Student: The target is an ACAD9/ACADV-like C-terminal domain-containing protein from a Verrucomicrobiota bacterium.

Target sequence: MPVQGDQLRGHARQLGHLIRRFNFAVNRALITYREPILDMQLVQERIANAAMDLFASTCVLSRLDGEIQFARRNGDAAAPDHSAANLFLRQSFRRIRGFLAGLTNNDDKSVLATADSCLVEPHS

Starting antibody Fv: VH: EVQLVESGGGLVQPGGSLRLSCAASGFTSGFYSSHWVRQAPGKGLEWVASIISFIGLTSYADSVKGRFTISADTSKNTAYLQMNSLRAEDTAVYYCARSVFSPSSREFFRFYFDYWGQGTLVTVSS VL: DIQMTQSPSSLSASVGDRVTITCRASQSIGNALAWYQQKPGKAPKLLIYSASTLQSGVPSRFSGSRSGTDFTLTISSLQPEDFATYYCQQAGLLSTFGQGTKVEIK

Structure prediction before any mutation:
Amino acid sequence: MPVQGDQLRGHARQLGHLIRRFNFAVNRALITYREPILDMQLVQERIANAAMDLFASTCVLSRLDGEIQFARRNGDAAAPDHSAANLFLRQSFRRIRGFLAGLTNNDDKSVLATADSCLVEPHS
Amino acid sequence: EVQLVESGGGLVQPGGSLRLSCAASGFTSGFYSSHWVRQAPGKGLEWVASIISFIGLTSYADSVKGRFTISADTSKNTAYLQMNSLRAEDTAVYYCARSVFSPSSREFFRFYFDYWGQGTLVTVSS
Amino acid sequence: DIQMTQSPSSLSASVGDRVTITCRASQSIGNALAWYQQKPGKAPKLLIYSASTLQSGVPSRFSGSRSGTDFTLTISSLQPEDFATYYCQQAGLLSTFGQGTKVEIK
Repeated sequence: MPVQGDQLRGHARQLGHLIRRFNFAVNRALITYREPILDMQLVQERIANAAMDLFASTCVLSRLDGEIQFARRNGDAAAPDHSAANLFLRQSFRRIRGFLAGLTNNDDKSVLATADSCLVEPHS
Repeated sequence: EVQLVESGGGLVQPGGSLRLSCAASGFTSGFYSSHWVRQAPGKGLEWVASIISFIGLTSYADSVKGRFTISADTSKNTAYLQMNSLRAEDTAVYYCARSVFSPSSREFFRFYFDYWGQGTLVTVSS
Repeated sequence: DIQMTQSPSSLSASVGDRVTITCRASQSIGNALAWYQQKPGKAPKLLIYSASTLQSGVPSRFSGSRSGTDFTLTISSLQPEDFATYYCQQAGLLSTFGQGTKVEIK
């Protein structure tokens, strides 16, 4: 089983990688969609959701680091159980990867066309 | 009390450089962006540059791209504008501004400047 | 680039008048529009964001509306403190401002 310090370092590396990937993916989306991106709500929602998960993960990781440092300074023999924070970070990182992958590779045109079809009143 | 304070303005010759600072105080920790907006004497507002906190995503107006660099030091709660190759048309009052992102907001790429500094004057003249 | 065409460039009005300022975007920007007030020697102040949402602390006589790419700031009953220059802003990543509208006392 990994020790909590090793999990902290692993999470920190993944978070840094995801921040870099976010910047690349957003810039690619801006080049691909240009100014019409302002009206592309499904793309904007993916960017916003990824950004919010990145921010939340940064806060969770910072709190986790602080709790580990506090336990070490006070000489506590047992590290606190951080299983909930570790689960959140894994799930958050998975969501971020999904949101970023969907910025340019998605079904938005088909989803919007289907929704428009459902909203058109039958004339028969 | 929330404050943004610009500094670093002054008189500079064409081709010169200046670095502006925007020190923030009274803000709670959060997801935000920092911006520079300038106003030439007797003229309207012109957006210059933006940076999204901790992510480091930047954008620039075409008029300054390649000459100006926005940066932020989140540990000092300060944003910077490095201005190189200055021209007479860069003469303006430079305001810093912030947009604070709500955790519930889904409006990425929408920057409403809800906080402004007092401005610092940059004069580019021979 | 998205251009914001603001009109009029100036207007004269009396206290109590209803004042309307318009801003037209060169292409669709959805609701990504804000209005600012600026008094001489001061920084701009946000009045309205998302085209029609009133910023906290702004008097209710200010309102904003959108019709397609046309945006309107309305002051229902002009007060002495409302004499200022007003700017619209398209709030995208590459932000742009209108040219401004100076509201003067008649």

Tutor: Every structure and outcome here is a computed prediction, and none has been measured.

Student: Numbering each chain sequentially, with H: and L: for the binder's heavy and light chains and no prefix for the target, we begin with aspartate in place of H:Ser105 and tryptophan in place of H:Phe108, both in CDR-H3. Would this variant improve on the start?

Tutor: H:Ser105 grazes Ala48, while H:Phe108 rests against Phe22, Ile47, Ala48 and Ala51. The prediction is a setback. No reliable pose emerges, so the new contacts are unknown. Tryptophan may be too bulky for that patch, but the added charge could also be responsible.

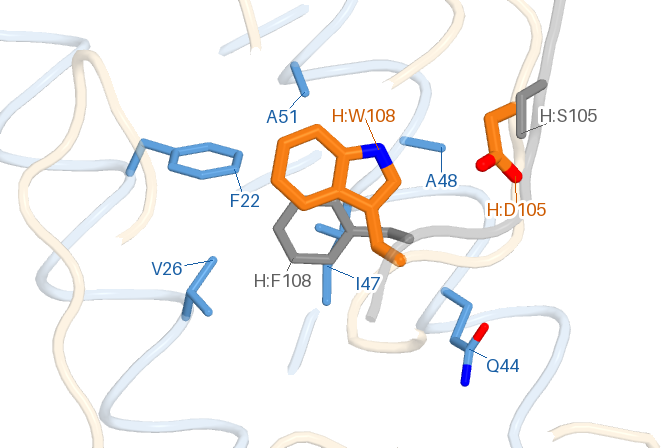
Tryptophan in place of H:Phe108 and aspartate in place of H:Ser105 near Phe22, Ile47, Ala48 and Ala51, with old side chains gray, new ones orange and target residues blue. Only one of the repeated predictions is pictured each time, with dashes for its possible hydrogen bonds; only those that persist from model to model count as bonds in the text.

Student: Is methionine in place of H:Phe54, with glutamate in place of H:Arg106, likely to make the binder stickier?

Tutor: H:Phe54, in CDR-H2, lies against Ile19, Leu54 and Phe55, and H:Arg106, in CDR-H3, hydrogen-bonds to Asn49. The variant is predicted to be less sticky, and its placement is uncertain. Losing an aromatic face or reversing a charge could each do harm.

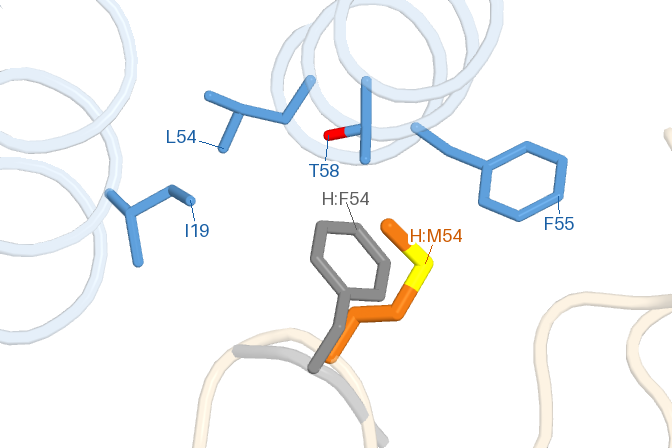
Methionine in place of H:Phe54, overlaid on the earlier design's pose, with Ile19, Leu54, Phe55 and Thr58.

Student: Glutamine in place of H:Arg106 and tryptophan in place of H:Phe108: good idea or bad idea for binding?

Tutor: These positions supply the hydrogen bond to Asn49 and the packing around Ile47 and Ala51. Bad idea; predicted binding drops, again without a dependable pose. Tryptophan recurs from the first step, which makes it a suspect, though neither step isolates it.

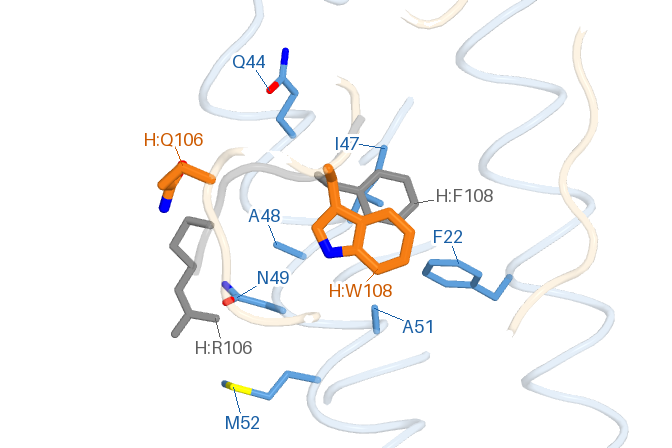
Tryptophan in place of H:Phe108 and glutamine in place of H:Arg106, with Phe22, Ile47, Asn49 and Ala51.

Student: Does leucine in place of H:Ile55 favour binding or disfavour it?

Tutor: This CDR-H2 isoleucine touches Phe22, and its backbone hydrogen-bonds to Asn23. Leucine is predicted to favour binding, and this becomes the best design so far. It keeps those contacts and also reaches Ile19 and Leu54. Moving the branch one carbon farther from the backbone probably lets the same nonpolar volume fit better between the target's helices.

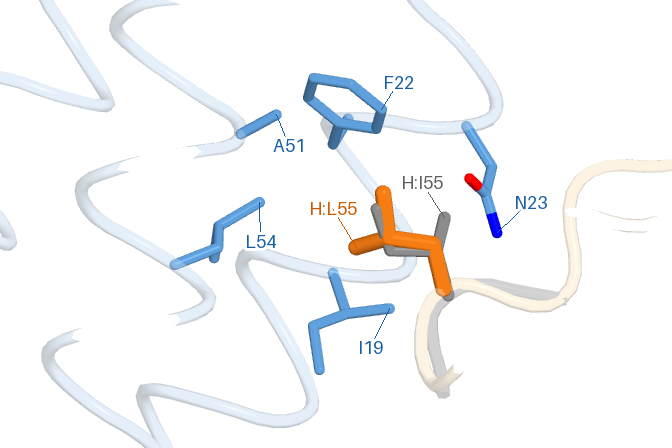
Leucine in place of H:Ile55, with Ile19, Phe22, Asn23 and Leu54.

Student: Would valine in place of H:Gly56, plus leucine in place of L:Ile29, improve on that design?

Tutor: H:Gly56 only brushes Asn23, while L:Ile29, in CDR-L1, sits against Leu38. No, the pair is a computed setback. Valine gains nothing at Asn23 and leucine loosens the contact with Leu38, although L:Ile2 picks up a backbone hydrogen bond to Glu35. The cost may be poorer packing or the loss of glycine's backbone freedom.

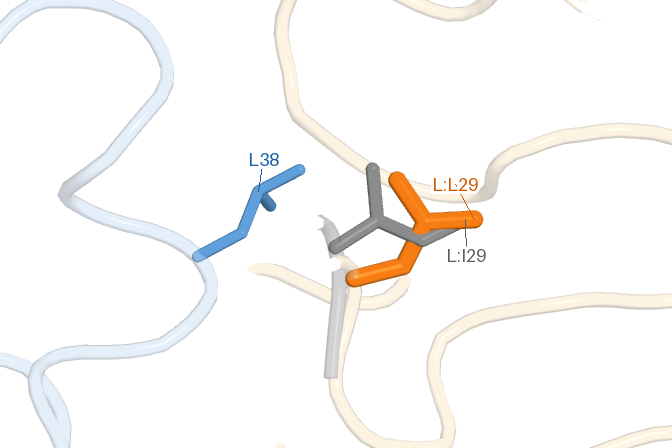
Leucine in place of L:Ile29, with Leu38.

Student: Is valine in place of H:Phe101 likely to make the binder stickier?

Tutor: That CDR-H3 ring makes only a glancing contact with Met52. The binder is expected to be less sticky. Valine has no lasting contact, and although H:Ser105 now meets Glu45, H:Leu55 loses Ile19, H:Phe108 loses Phe22 and H:Phe109 loses Val26. Such scattered changes suggest that the ring supports the loop's shape.

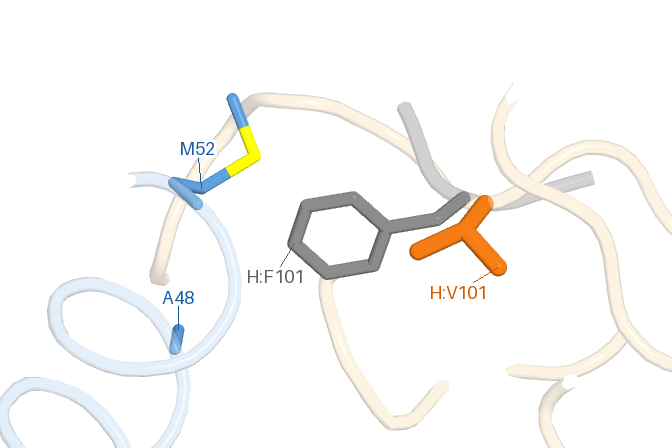
Valine in place of H:Phe101, with Ala48 and Met52.

Student: Histidine in place of H:Leu57: good idea or bad?

Tutor: The leucine, in CDR-H2, leans on Asn23. Bad idea; modelled affinity falls. Histidine contacts Val26 and hydrogen-bonds to Asn27, so the contacts alone don't explain the loss. Perhaps the new bond fails to repay the cost of stripping water from a polar ring.

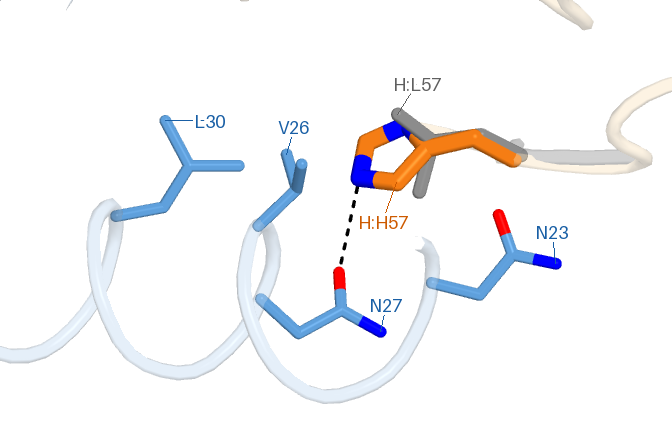
Histidine in place of H:Leu57, with Asn23, Val26, Asn27 and Leu30.

Student: Does leucine in place of H:Phe101 favour binding or disfavour it?

Tutor: This is again the ring that skims Met52. The prediction disfavours the replacement. Leucine has no stable hold on the target. H:Phe54 gains Thr58, H:Ser105 gains Glu45 and H:Phe108 gains Met52, but H:Leu55 leaves Ile19 and H:Phe108 leaves Phe22 and Ile47. Valine and leucine both rearrange the interface, so hydrophobicity alone seems insufficient here.

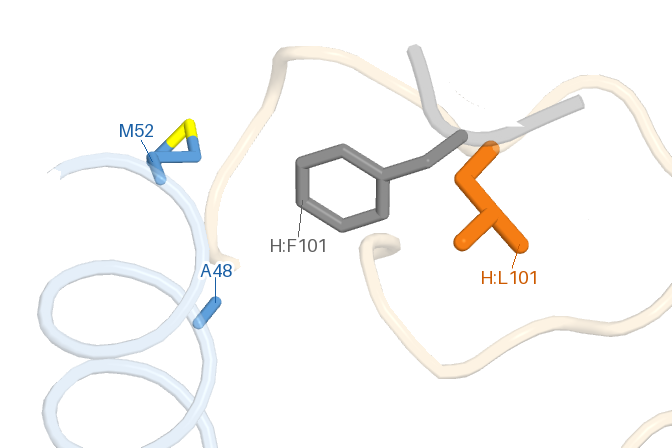
Leucine in place of H:Phe101, with Ala48 and Met52.

Student: Would proline in place of H:Glu107 improve on the best design so far?

Tutor: This CDR-H3 glutamate lightly touches Gln41, Gln44 and Ala48. No, it is a predicted setback. Proline retains only a faint contact with Gln44. Its ring restricts the backbone and removes an amide hydrogen, which may distort the loop beside H:Phe108.

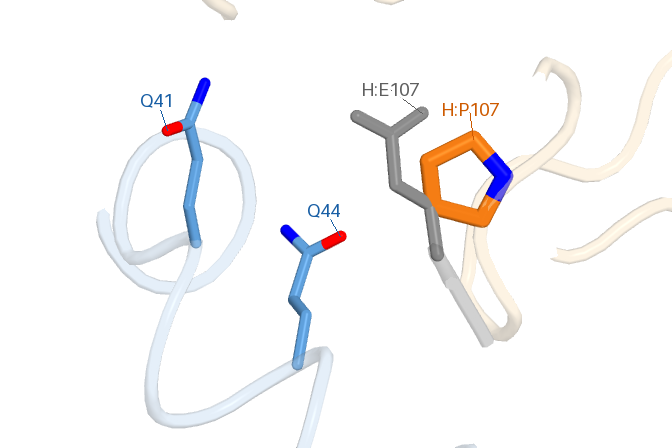
Proline in place of H:Glu107, with Gln41 and Gln44.

Student: Is the binder likely to be stickier with leucine in place of H:Phe109?

Tutor: That ring, also in CDR-H3, nestles against Val26, Leu30, Gln44 and Ile47. Predicted binding is about unchanged, so phenylalanine stays. Leucine keeps only Ile47, and the contacts don't explain why that costs so little. A smaller nonpolar side chain may be enough.

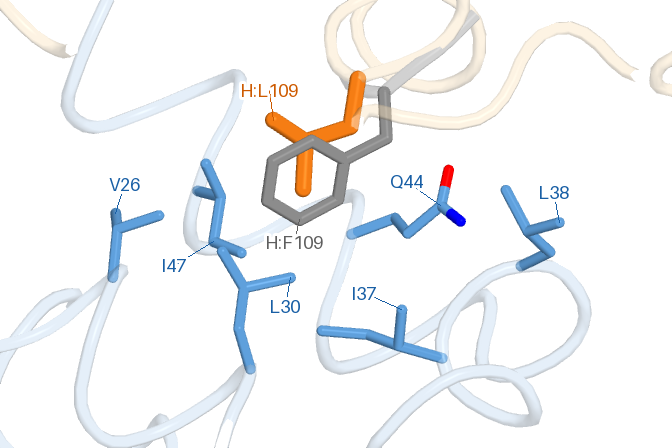
Leucine in place of H:Phe109, with Val26, Leu30, Gln44 and Ile47.

Student: Asparagine in place of H:Phe31 and aspartate in place of H:Leu55: good idea or bad?

Tutor: H:Phe31, in CDR-H1, covers Ala51 and Phe55. H:Leu55 fits among Ile19, Phe22 and Leu54, with its backbone bonded to Asn23. Bad idea; predicted binding drops sharply, and no trustworthy pose remains. Both replacements bring polar groups to a greasy surface, where burying them is probably costly, but their shares can't be separated.

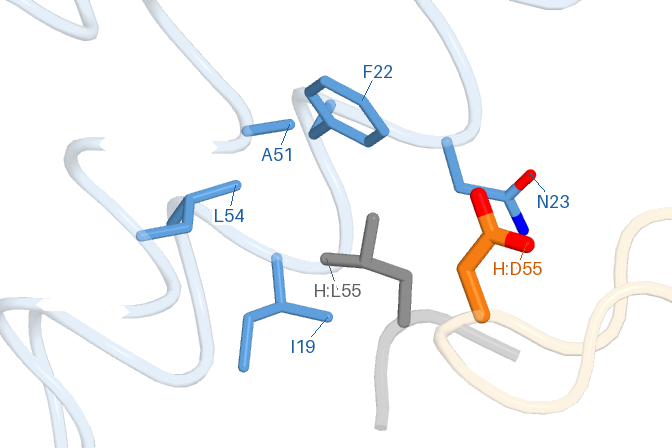
Aspartate in place of H:Leu55, with Ile19, Phe22, Asn23 and Leu54.

Student: Does methionine in place of H:Phe54, together with tyrosine in place of H:Leu55, favour binding or disfavour it?

Tutor: H:Phe54 currently meets Leu54 and Phe55, beside the patch that H:Leu55 fills. The pair disfavours binding in the model. Methionine keeps only Phe55. Tyrosine holds Phe22, Leu54 and the backbone bond to Asn23, but trades Ile19 for Ala51, also hydrogen-bonding to that residue's backbone. H:Gly56 gains a backbone bond to Asn23, while H:Phe31 loses Ala51. The extra hydrogen bonds apparently don't make up for the disturbed packing.

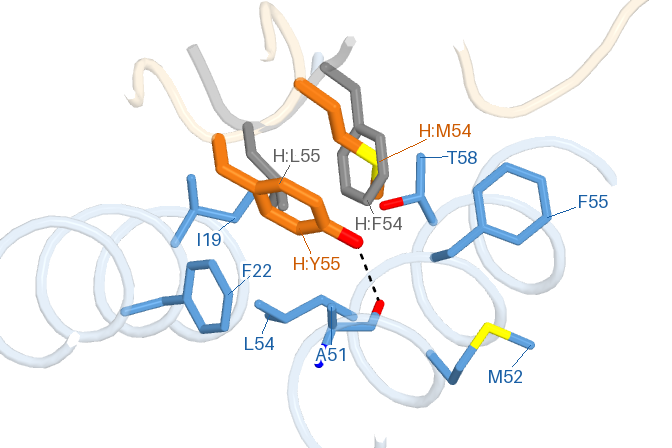
Tyrosine in place of H:Leu55 and methionine in place of H:Phe54, with Ile19, Phe22, Ala51, Leu54 and Phe55.

Student: Would switching to methionine in place of H:Gly30 be an improvement?

Tutor: This CDR-H1 glycine just reaches Phe55. No, the prediction is a large setback. The variant can't be placed with confidence. There may be no room for a long side chain, or the loop may need a backbone shape that glycine adopts most easily.

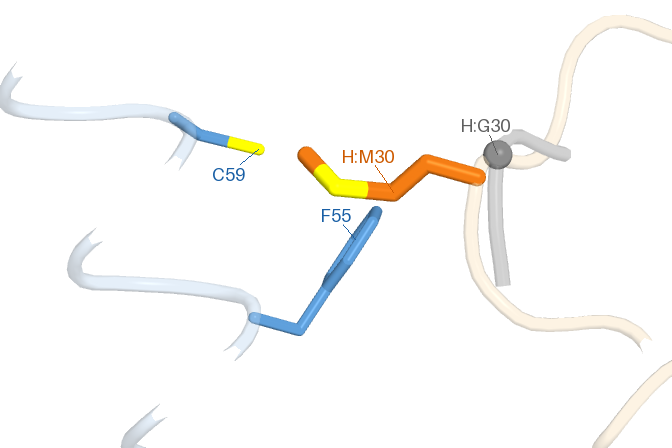
Methionine in place of H:Gly30, overlaid on the earlier design's pose, with Phe55 and Cys59.

Student: Are tyrosine in place of L:Gln27 and phenylalanine in place of L:Gly92 likely to make the binder stickier?

Tutor: L:Gln27, in CDR-L1, rests on Glu35, and L:Gly92, in CDR-L3, grazes Leu38. Yes, it is predicted to be stickier, and both replacements carry forward. Tyrosine lies along Glu35, Pro36 and Leu38 and hydrogen-bonds to Asp39, while phenylalanine covers Ile37, Leu38 and Gln44. Meanwhile H:Phe31 loses Ala51, L:Ile29 loses Leu38 and L:Ser28 loses its bond to Asp39. Broader aromatic coverage plausibly outweighs those losses, though neither ring can be credited alone.

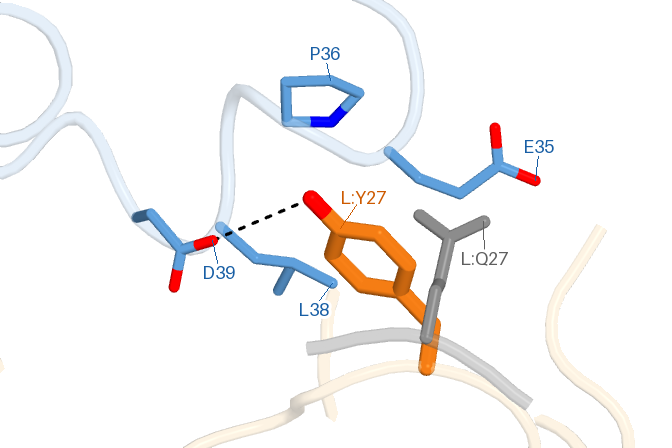
Tyrosine in place of L:Gln27, with Glu35, Pro36, Leu38 and Asp39.

Student: Valine in place of H:Ile52 and serine in place of H:Phe108: good idea or bad?

Tutor: H:Ile52, in CDR-H2, has no persistent target contact, and H:Phe108 now sits on Ile47, Ala48 and Ala51. Good idea; predicted affinity rises, and both are kept. Valine also stays off the target, and serine merely brushes Ala48 and Met52. H:Phe31 regains Ala51, and L:Ser28 settles against Asp39 and bonds to it again, while L:Tyr27 gives up Leu38 and its bond to Asp39. The new side chains' contacts don't explain the gain; removing bulk at either site may let neighbours seat better.

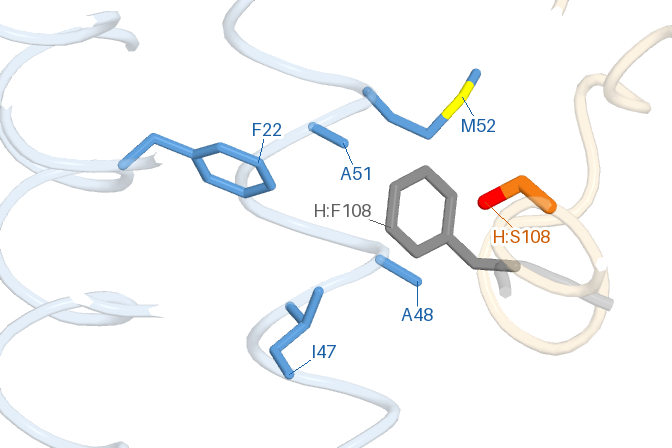
Serine in place of H:Phe108, with Phe22, Ile47, Ala48, Ala51 and Met52.

Student: Does serine in place of H:Gly30, with glutamine in place of L:Ile29, favour binding or disfavour it?

Tutor: The glycine skims Phe55, and the isoleucine is back against Leu38 in this design. The pair is predicted to disfavour binding. Serine and glutamine each touch the same partner only lightly. H:Leu57 gains Val26 and H:Ser108 closes on Ala48, but H:Phe31 loses Ala51, L:Leu93 loses Leu30, and L:Asp1 comes near the like-charged Glu35. Together with earlier steps, this suggests a preference for glycine and, less certainly, for isoleucine.

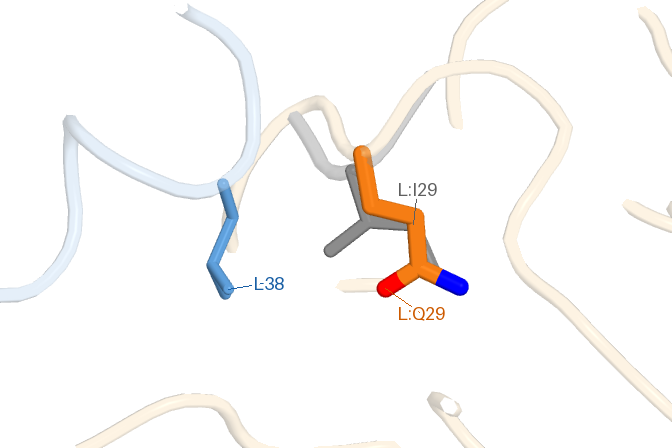
Glutamine in place of L:Ile29, with Leu38.

Student: Which design is best overall?

Tutor: The one carrying H:Val52, H:Leu55, H:Ser108, L:Tyr27 and L:Phe92. It is predicted to be far better than the start, with moderate confidence in its interface.

Its sequence: VH: EVQLVESGGGLVQPGGSLRLSCAASGFTSGFYSSHWVRQAPGKGLEWVASIVSFLGLTSYADSVKGRFTISADTSKNTAYLQMNSLRAEDTAVYYCARSVFSPSSRESFRFYFDYWGQGTLVTVSS VL: DIQMTQSPSSLSASVGDRVTITCRASYSIGNALAWYQQKPGKAPKLLIYSASTLQSGVPSRFSGSRSGTDFTLTISSLQPEDFATYYCQQAFLLSTFGQGTKVEIK

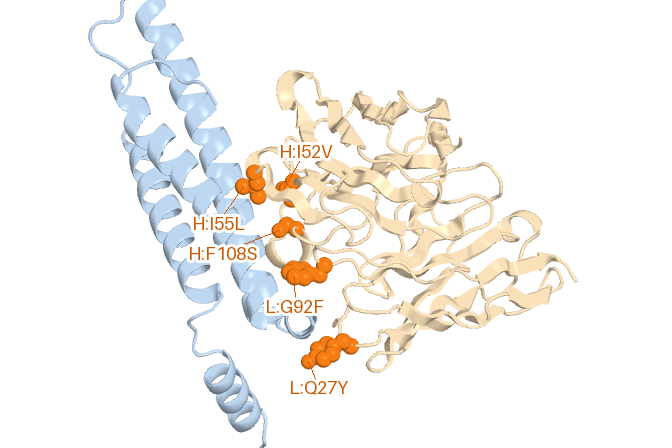
The whole final complex, with the target pale blue, the binder pale orange and side chains that differ from the start as orange spheres.

Student: What does this target want from a binder?

Tutor: The predictions favour well-fitted nonpolar side chains on its helical face: H:Phe31 on Ala51, Met52 and Phe55, H:Phe54 on Leu54 and Phe55, and H:Leu55 among Ile19, Phe22 and Leu54. H:Phe109 ends up on Phe22, Ile47, Ala48 and Ala51, the patch first held by H:Phe108, where a small residue now suffices.

From Glu35 to Leu38, they favour the aromatic pair L:Tyr27 and L:Phe92, with L:Ile29 on Leu38 and L:Leu93 nearby on Leu30. Hydrogen bonds complete the fit, from the H:Leu55 backbone to Asn23, H:Arg110 to Gln44, L:Ser28 to Asp39, and the L:Asp1 and L:Ile2 backbones to Glu35.

They also favour keeping H:Gly30 and H:Phe101, despite their faint contacts, and avoiding proline at H:107 or histidine at H:57. On the weaker evidence of paired replacements, they discourage tryptophan at H:108, methionine at H:54, and polar side chains at H:31 and H:55.